Antibody Fv changes at the surface of a CopC domain-containing protein

The target is a CopC domain-containing protein from an Actinomycetes bacterium. Its site consists of several strands and an adjoining lysine-rich loop. All structures and binding outcomes here are computed predictions, not experimental measurements.

Target sequence: MRKLTSSLFIVLFAASSILETNWAAAHGQFVSSNPKANSVVAKVPKLVWVEFDGNLITIADKQTNFLTVKNSKGKELSDGEAFVSGARVSVNIKDRGANGKIKVSWRIVSEDGHPVSSYLTFTVRK

Starting Fv: VH: QVQLVQSGAEVKKPGASVKVSCKAFGYTFTDYSTHWVRQAPGQGLEWVGWIIPDDGTTNYAQKFQGRVTMTRDTSISTAYMELSRLRSDDTAVYYCARGGELFDYFEIWGQGTMVTVSS VL: DIQMTQSPSSVSASVGDRVTIACRASESLSNERNWYQQRPGKAPQLLIYAFDTLQSGVPSRFSGSGSGTDFTLTINSLQPEDFATYYCQQDIFPPYTFGGGTKLEIK

Modelled complex:
Amino acid sequence: MRKLTSSLFIVLFAASSILETNWAAAHGQFVSSNPKANSVVAKVPKLVWVEFDGNLITIADKQTNFLTVKNSKGKELSDGEAFVSGARVSVNIKDRGANGKIKVSWRIVSEDGHPVSSYLTFTVRK
Amino acid sequence: QVQLVQSGAEVKKPGASVKVSCKAFGYTFTDYSTHWVRQAPGQGLEWVGWIIPDDGTTNYAQKFQGRVTMTRDTSISTAYMELSRLRSDDTAVYYCARGGELFDYFEIWGQGTMVTVSS
Amino acid sequence: DIQMTQSPSSVSASVGDRVTIACRASESLSNERNWYQQRPGKAPQLLIYAFDTLQSGVPSRFSGSGSGTDFTLTINSLQPEDFATYYCQQDIFPPYTFGGGTKLEIK
């Protein structure tokens, strides 16, 4: 289970581990992002990503980790599904011309099988 | 004020469709998301979906996918929800609500539209 | 879907009482939790957003708290106008699910 060589096996064991509660070392904690939380940038980058404190669980042909990017009118700025590399979830941006405050929201599944949802904001000023 | 005014009560037969309107006053309609929430008699609140009036994009709860269509007419600041193939368990008060700028808590609610589906 | 489980389903209390209503999410969420008040025959009204922020015009006897999966609404010194049904809601990911409601009745 500690090695991620089999996504299906880990998912099954992670489902069994869902009975665990409220661990302060709970996985899926925010580490860093692009753009940085609460930053001011000239435009939305081509790629928005968020890094977590542990690897994320993926299942072939099923989206288990989500990342959305919305402007202040509620418009989704991303292009296509979010994708995962190790501890990082990423999404491509189709509308880089947005201005003002931007919300990045996620729902991810860490190695311990617990889904975690949170968000950050940044501002486009141009 | 800021308010949302909905169309009047509707009585429909099973299999029919209903279209409810929601007109916005006192704010820039295209600056906020518009949501639809329903409440069956004596029951709780159920989110149906949203429309982004600026570009017309929508998101529907899976339960309603394929039966609900949300549209808007920005020239009259009005959102619409159409529900097709009505069943008796679609009997409810249908509310429109305005979301916040970045968040989807509902600051402003319409007065509700009772839709009764009876055989 | 994120499920919101509210308890109790109803509570009976007297004017001046302290009442606490609980809401549990099926998974850990950040601060995107809201509380609505619905008086009989009326549309819901936003009471608290971002789990502990009072909407403009809401009396200070209302407060929200919680973390992770567990959130509460507290009414200190219950008033006659507070009899209503209360709903929690999450607004981080659609569907923006509501709790089943708590009917507060005044003795």
């Amino acid at each position: 289970m500690r090695k991620l060589t089999s996504s299906l096996f880990i998912v099954l064991f992670a489902a069994s581990s869902i009975l665990e509660t409220n661990w302060a070392a709970a996985h899926g904690q925010f580490v860093s992002s692009n753009p940085k939380a609460n930053s001011v940038v000239a435009k939305v980058p081509k790629l928005v990503w968020v890094e977590f404190d542990g690897n994320l669980i993926t299942i072939a042909d099923k989206q288990t980790n989500f990342l959305t990017v919305k402007n202040s009118k509620g418009k989704e700025l991303s292009d296509g599904e979010a994708f995962v590399s190790g501890a990082r979830v990423s999404v491509n941006i189709k509308d880089r011309g947005a201005n003002g405050k931007i919300k990045v929201s996620w729902r991810i599944v860490s190695e311990d099988g617990h889904p975690v949802s949170s968000y950050l904001t940044f501002t486009v000023r141009k | 004020q800021v308010q949302l005014v909905q169309s009047g009560a509707e009585v429909k037969k099973p299999g029919a469709s209903v279209k409810v309107s929601c007109k916005a006053f006192g704010y820039t309609f295209t600056d906020y998301s518009t949501h639809w929430v329903r409440q069956a008699p004596g029951q709780g609140l159920e989110w149906v979906g949203w429309i982004i009036p600026d570009d017309g994009t929508t998101n529907y709860a899976q339960k309603f996918q394929g039966r609900v269509t949300m549209t808007r007419d920005t020239s009259i600041s009005t959102a619409y929800m159409e529900l097709s193939r009505l069943r008796s368990d679609d009997t409810a008060v249908y509310y429109c609500a305005r979301g916040g700028e970045l968040f989807d808590y509902f600051e402003i609610w319409g007065q509700g539209t009772m839709v009764t589906v009876s055989s | 879907d994120i499920q919101m489980t509210q308890s109790p389903s109803s509570v009976s209390a007297s004017v001046g009482d302290r009442v606490t209503i609980a809401c549990r999410a099926s998974e850990s969420l950040s601060n995107e939790r809201n509380w609505y008040q619905q008086r009989p025959g009326k549309a819901p009204q936003l009471l608290i957003y971002a789990f502990d922020t009072l909407q403009s015009g809401v009396p200070s006897r209302f407060s929200g708290s919680g973390s992770g999966t567990d959130f509460t609404l507290t009414i200190n010194s219950l008033q006659p106008e507070d009899f209503a049904t209360y709903y929690c809601q999450q607004d981080i990911f659609p569907p923006y699910t509501f709790g089943g409601g708590t009917k507060l009745e005044i003795k």

Binder residues are marked HC (heavy chain) or LC (light chain), and unmarked residues belong to the target. Numbering is sequential along each chain. Each step is compared with the reference, the best design so far, which is initially the starting Fv.

Step 1 makes LC Asp91Phe/Tyr96Phe in CDR-L3, where the original residues only graze target Lys103 and Lys70, respectively. The variant is predicted to bind far worse and is dropped. No reliable complex emerges; losing polar groups near lysines may be costly, but such faint contacts do not establish the cause.

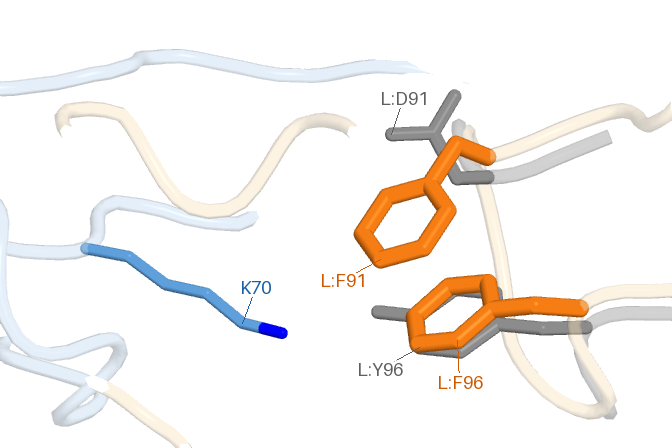
LC Asp91Phe/Tyr96Phe with target Lys70, showing old side chains in gray, new ones in orange and target residues in blue. Throughout, dashed lines are the polar contacts of just the one model drawn; the discussion ignores those that don't recur across predictions.

Step 2, LC Ser28Leu, changes a CDR-L1 residue whose backbone hydrogen-bonds to that of target Ser117. It outperforms the reference in silico and replaces it. The leucine keeps that bond and adds packing against Val116, although LC Asn31 stops packing against Tyr119. Pairing two nonpolar side chains probably supplies the gain.

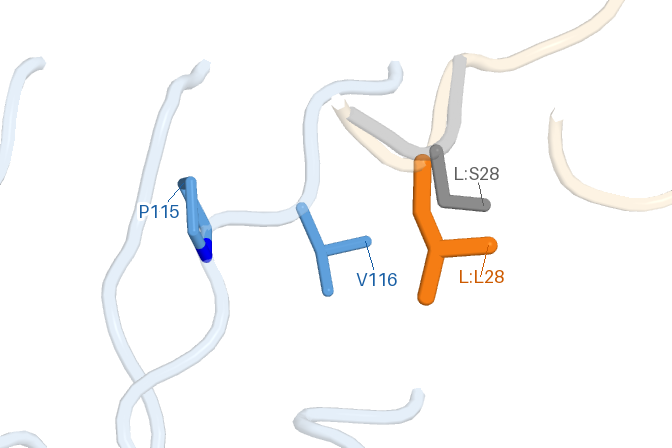
LC Ser28Leu with target Pro115 and Val116.

Step 3 combines HC Asp31Tyr/Asp54His/Leu102Phe with LC Phe93Tyr. Both aspartates form salt bridges with target Lys73, the leucine contacts Ser72, Lys101 and Lys103, and the phenylalanine rests against Phe66 and Arg107. The variant scores far below the reference and cannot be placed with confidence. Removing the acidic partners of Lys73 is one plausible cause among several.

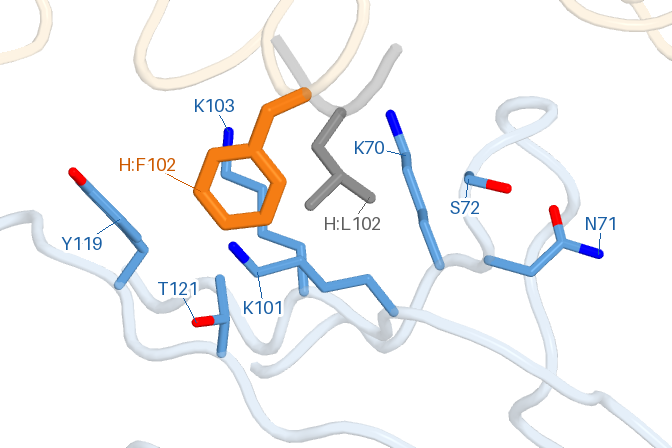
HC Leu102Phe overlaid on the earlier pose, with target Ser72, Lys101 and Lys103.

Step 4 makes HC Asp55Glu/Asp104Tyr and LC Leu29Tyr/Phe93Gln. The first three residues lightly touch target Lys75, Lys70 and Ser117, respectively, while LC Phe93 lies against Phe66 and Arg107. This is a much poorer predicted binder, with no dependable pose. Loss of the phenyl ring or of an acidic group may contribute.

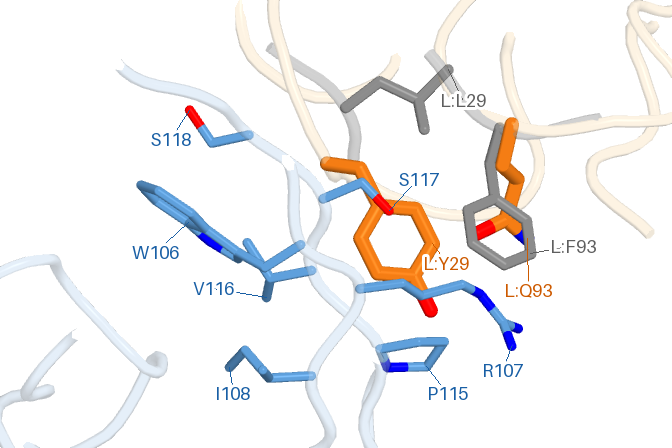
LC Leu29Tyr/Phe93Gln overlaid on the earlier pose, with target Trp106, Arg107 and Ser117.

Step 5 joins HC Ser33Leu/Ile52Leu/Gly99Ala with LC Leu29Ile. HC Ile52 in CDR-H2 packs against target Gly74, HC Ser33 and LC Leu29 brush Lys73 and Ser117, respectively, and HC Gly99 has no stable contact. The variant is expected to be a stronger binder and becomes the reference. The pose shifts, and HC Leu52 now lies against Lys73 and Lys75, while HC Asp54 loses its packing against Lys73. The other new residues make little or no contact. Leucine may suit the hydrocarbon stems of these lysines, but no single change can be credited.

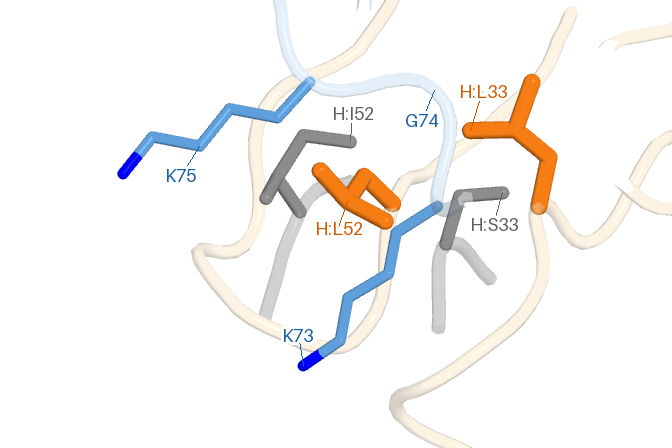
HC Ser33Leu/Ile52Leu with target Lys73, Gly74 and Lys75.

Step 6 makes HC Thr57Ser in CDR-H2 and LC Phe51Ala in CDR-L2, where neither original residue steadily touches the target. The pair scores above the reference and is carried forward. The smaller residues also lack steady contacts, so the contacts do not explain the gain, though the pose shifts again.

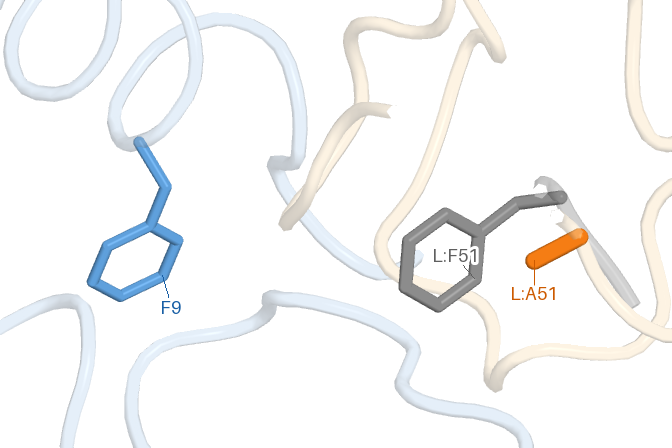
LC Phe51Ala with target Phe9.

Step 7, LC Asn31Gln, lengthens a CDR-L1 residue that hydrogen-bonds to target Tyr119. It underperforms in silico and is not kept. Glutamine makes no lasting contact, which suggests that its extra methylene moves the amide out of bonding position.

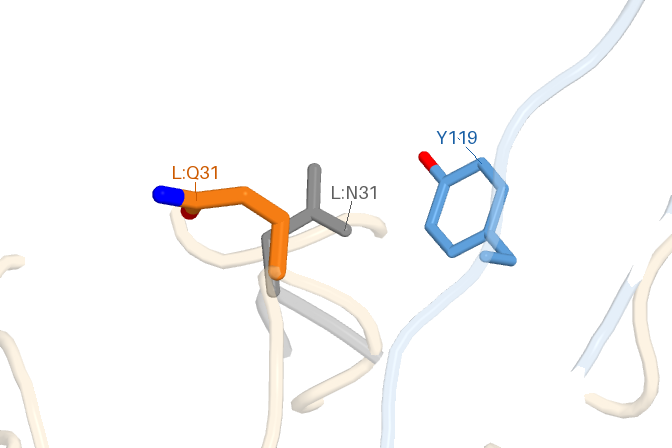
LC Asn31Gln with target Tyr119.

Step 8 pairs HC Phe103Met with LC Ile92Leu. The CDR-H3 phenylalanine packs against target Lys103 and Tyr119, and the CDR-L3 isoleucine against Ser117, Ser118 and Tyr119. The variant is predicted to bind far worse. Methionine loses Lys103, leucine loses Tyr119, and HC Glu101 no longer rests on Ser72. New contacts elsewhere, including a salt bridge from HC Asp55 to Lys75, do not compensate. Side-chain shape appears to matter here, since both replacements remain hydrophobic.

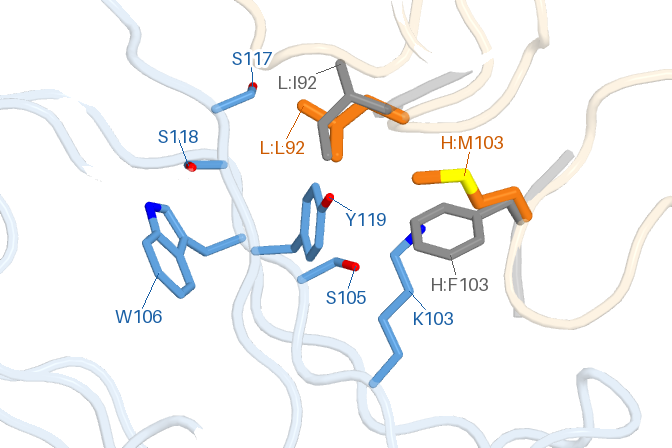
HC Phe103Met and LC Ile92Leu with target Lys103, Ser117, Ser118 and Tyr119.

Step 9 makes LC Ile92Asn alone, replacing the same isoleucine along Ser117 to Tyr119. It scores about level with the reference, which is retained. Asparagine packs only against Ser117, so the wider contact seems dispensable. This points toward HC Phe103Met as the costlier change in step 8, without proving it.

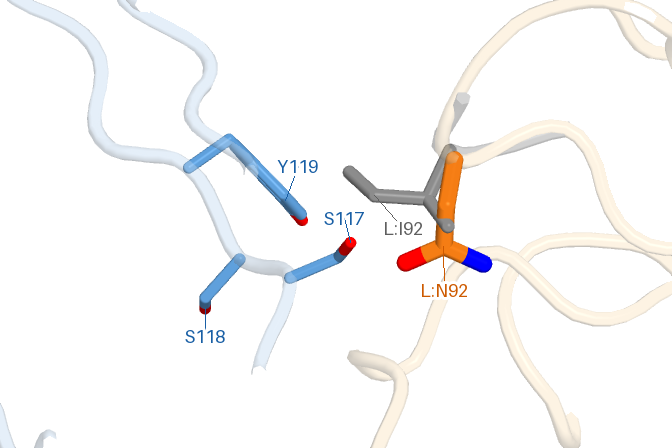
LC Ile92Asn with target Ser117, Ser118 and Tyr119.

Step 10, LC Phe93Tyr, adds a hydroxyl to the ring that meets target Phe66 and Arg107. The result is expected to be a much weaker binder. Tyrosine stays against Arg107 and hydrogen-bonds to it, but loses Phe66. Elsewhere, LC Ile92 loses Tyr119 and HC Leu102 gains packing against Lys103. The hydroxyl probably disturbs a nonpolar fit worth more than the new bond, and may also have contributed in step 3.

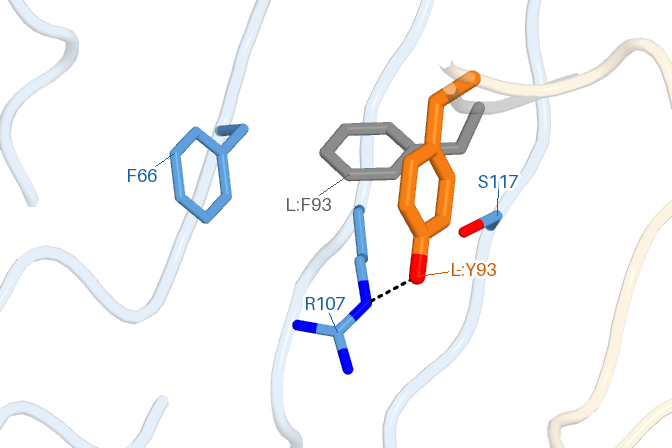
LC Phe93Tyr with target Phe66, Arg107 and Ser117.

Step 11 makes HC Leu102Ser/Phe103Met and LC Ser30Gln/Ile92Phe. The original HC pair contacts target Ser72, Lys101, Lys103 and Tyr119. The LC pair lines Ser117 to Tyr119, with LC Ser30 bonded backbone to backbone with Ser117. The variant underperforms greatly in silico and yields no trustworthy pose. Reduced CDR-H3 packing and crowding along the strand are both possible reasons.

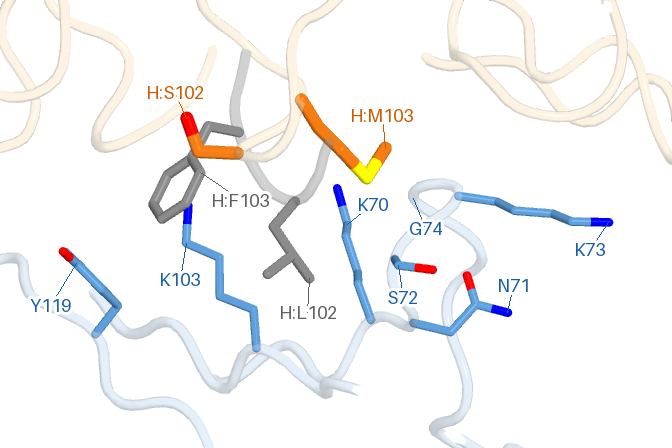
HC Leu102Ser/Phe103Met overlaid on the earlier pose, with target Ser72, Lys103 and Tyr119.

Step 12 makes LC Glu27Gln/Asn31Tyr. The glutamate forms a salt bridge with target Arg107 and rests against Pro115, while the asparagine bonds to Tyr119. The pair scores far below the reference, and its placement is uncertain. Glutamine cannot supply the charge for the bridge, and tyrosine may be too large where even glutamine lost contact in step 7.

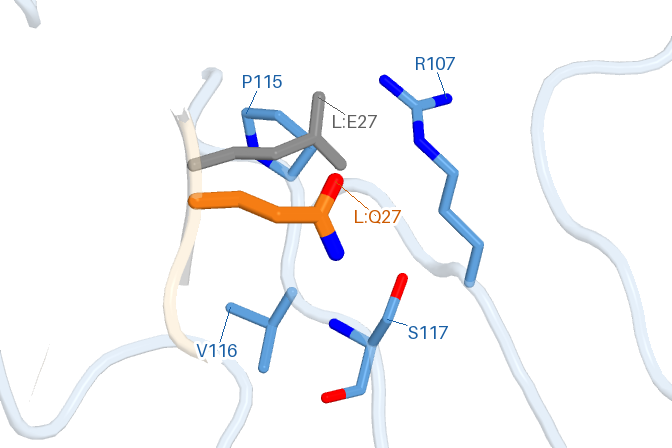
LC Glu27Gln overlaid on the earlier pose, with target Arg107 and Pro115.

Step 13 combines HC Tyr32Asn/Leu102Phe with LC Leu28Tyr/Asn31Asp. HC Tyr32 grazes target Lys73, and HC Leu102 packs against Ser72 and Lys101, with backbone hydrogen bonds to Ser72 and Lys103. LC Leu28 contacts Val116 and Ser117, and LC Asn31 bonds to Tyr119. The variant is a poorer predicted binder. In a shifted pose, HC Phe102 packs more widely, reaching Asn71, Ile102 and Lys103, but loses the backbone bond to Ser72. Both LC replacements keep their partners, while LC Ser30 loses Tyr119. The lost interactions may outweigh the added packing, though the changes cannot be separated.

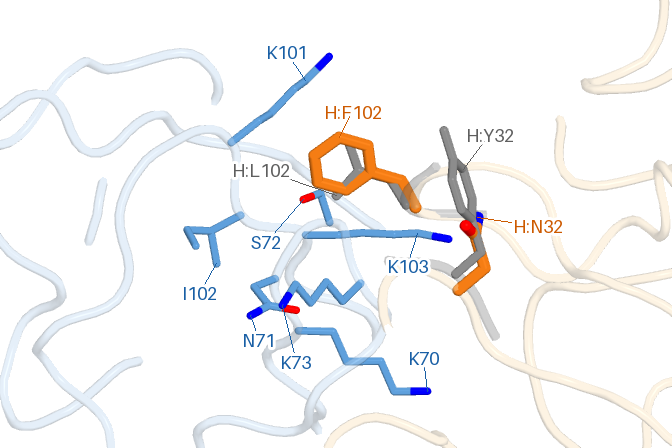
HC Tyr32Asn/Leu102Phe with target Asn71, Ser72, Lys73 and Lys101 to Lys103.

Step 14 makes HC Glu101Asn/Leu102Glu and LC Asn31Tyr/Glu32Met. Both original HC residues contact target Ser72, both LC residues contact Tyr119, and LC Glu32 also forms a salt bridge with Lys103. The variant is predicted to bind much worse, with no reliable structure. Likely liabilities include removing that bridge and putting a charge where leucine provided packing.

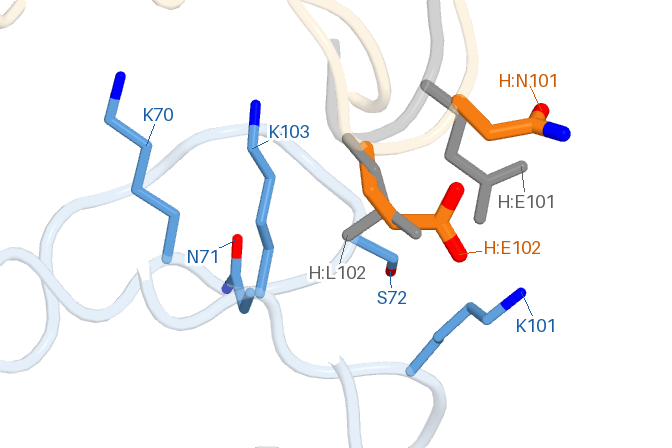
HC Glu101Asn/Leu102Glu with target Ser72, Lys101 and Lys103.

Step 15 makes HC Tyr32Arg/Leu33Gly in CDR-H1, where both residues skim target Lys73 and the leucine also skims Gly74. It scores below the reference. Arginine finds no steady partner, and glycine remains marginal. As the pose shifts, HC Leu52 trades Lys73 and Lys75 for Gly74, and HC Asp54 packs against Lys73 again. This reverses the rearrangement of step 5, suggesting that HC Leu33 supports it indirectly, although a positive charge near the lysines could also hurt.

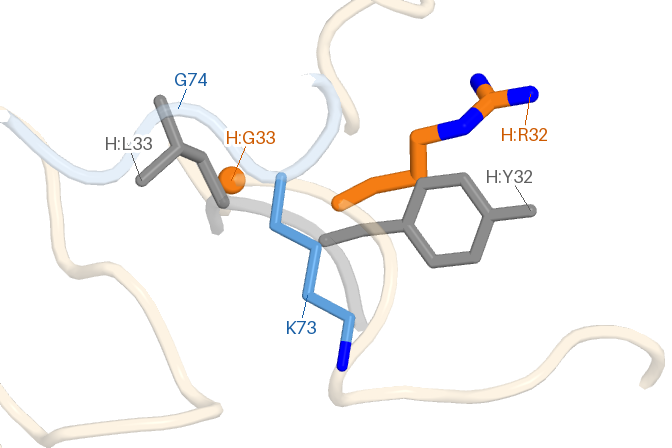
HC Tyr32Arg/Leu33Gly with target Lys73 and Gly74.

The best design is the reference set in step 6, carrying HC Ser33Leu/Ile52Leu/Thr57Ser/Gly99Ala and LC Ser28Leu/Leu29Ile/Phe51Ala. It is predicted to bind far better than the starting Fv, and its interface is modelled with confidence.

Final Fv: VH: QVQLVQSGAEVKKPGASVKVSCKAFGYTFTDYLTHWVRQAPGQGLEWVGWILPDDGSTNYAQKFQGRVTMTRDTSISTAYMELSRLRSDDTAVYYCARAGELFDYFEIWGQGTMVTVSS VL: DIQMTQSPSSVSASVGDRVTIACRASELISNERNWYQQRPGKAPQLLIYAADTLQSGVPSRFSGSGSGTDFTLTINSLQPEDFATYYCQQDIFPPYTFGGGTKLEIK

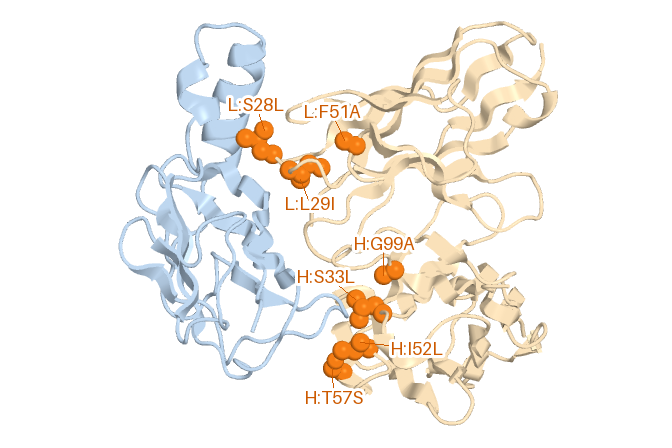
The final complex, with the target in pale blue, the binder in pale orange and side chains that differ from the start as orange spheres.

Overall, the predictions favor a binder that pairs its backbone with the target's, through LC Leu28 and LC Ser30 at Ser117 and HC Leu102 at Ser72, and surrounds these bonds with closely fitted side chains. Single changes give the clearest preferences: nonpolar leucine at LC 28 against Val116, a short hydrogen-bonding residue at LC 31 for Tyr119, and phenylalanine at LC 93 against Phe66 and Arg107. LC 92 tolerates asparagine as well as isoleucine.

Combined changes give less direct support for leucines at HC 33, 52 and 102, phenylalanine at HC 103, and acidic partners for the basic surface: HC Asp31 and HC Asp54 for Lys73, LC Glu27 for Arg107, and LC Glu32 for Lys103. The predictions disfavor designs that remove these charges, lengthen LC 31, add a hydroxyl at LC 93, or gain new contacts at the expense of the existing fit.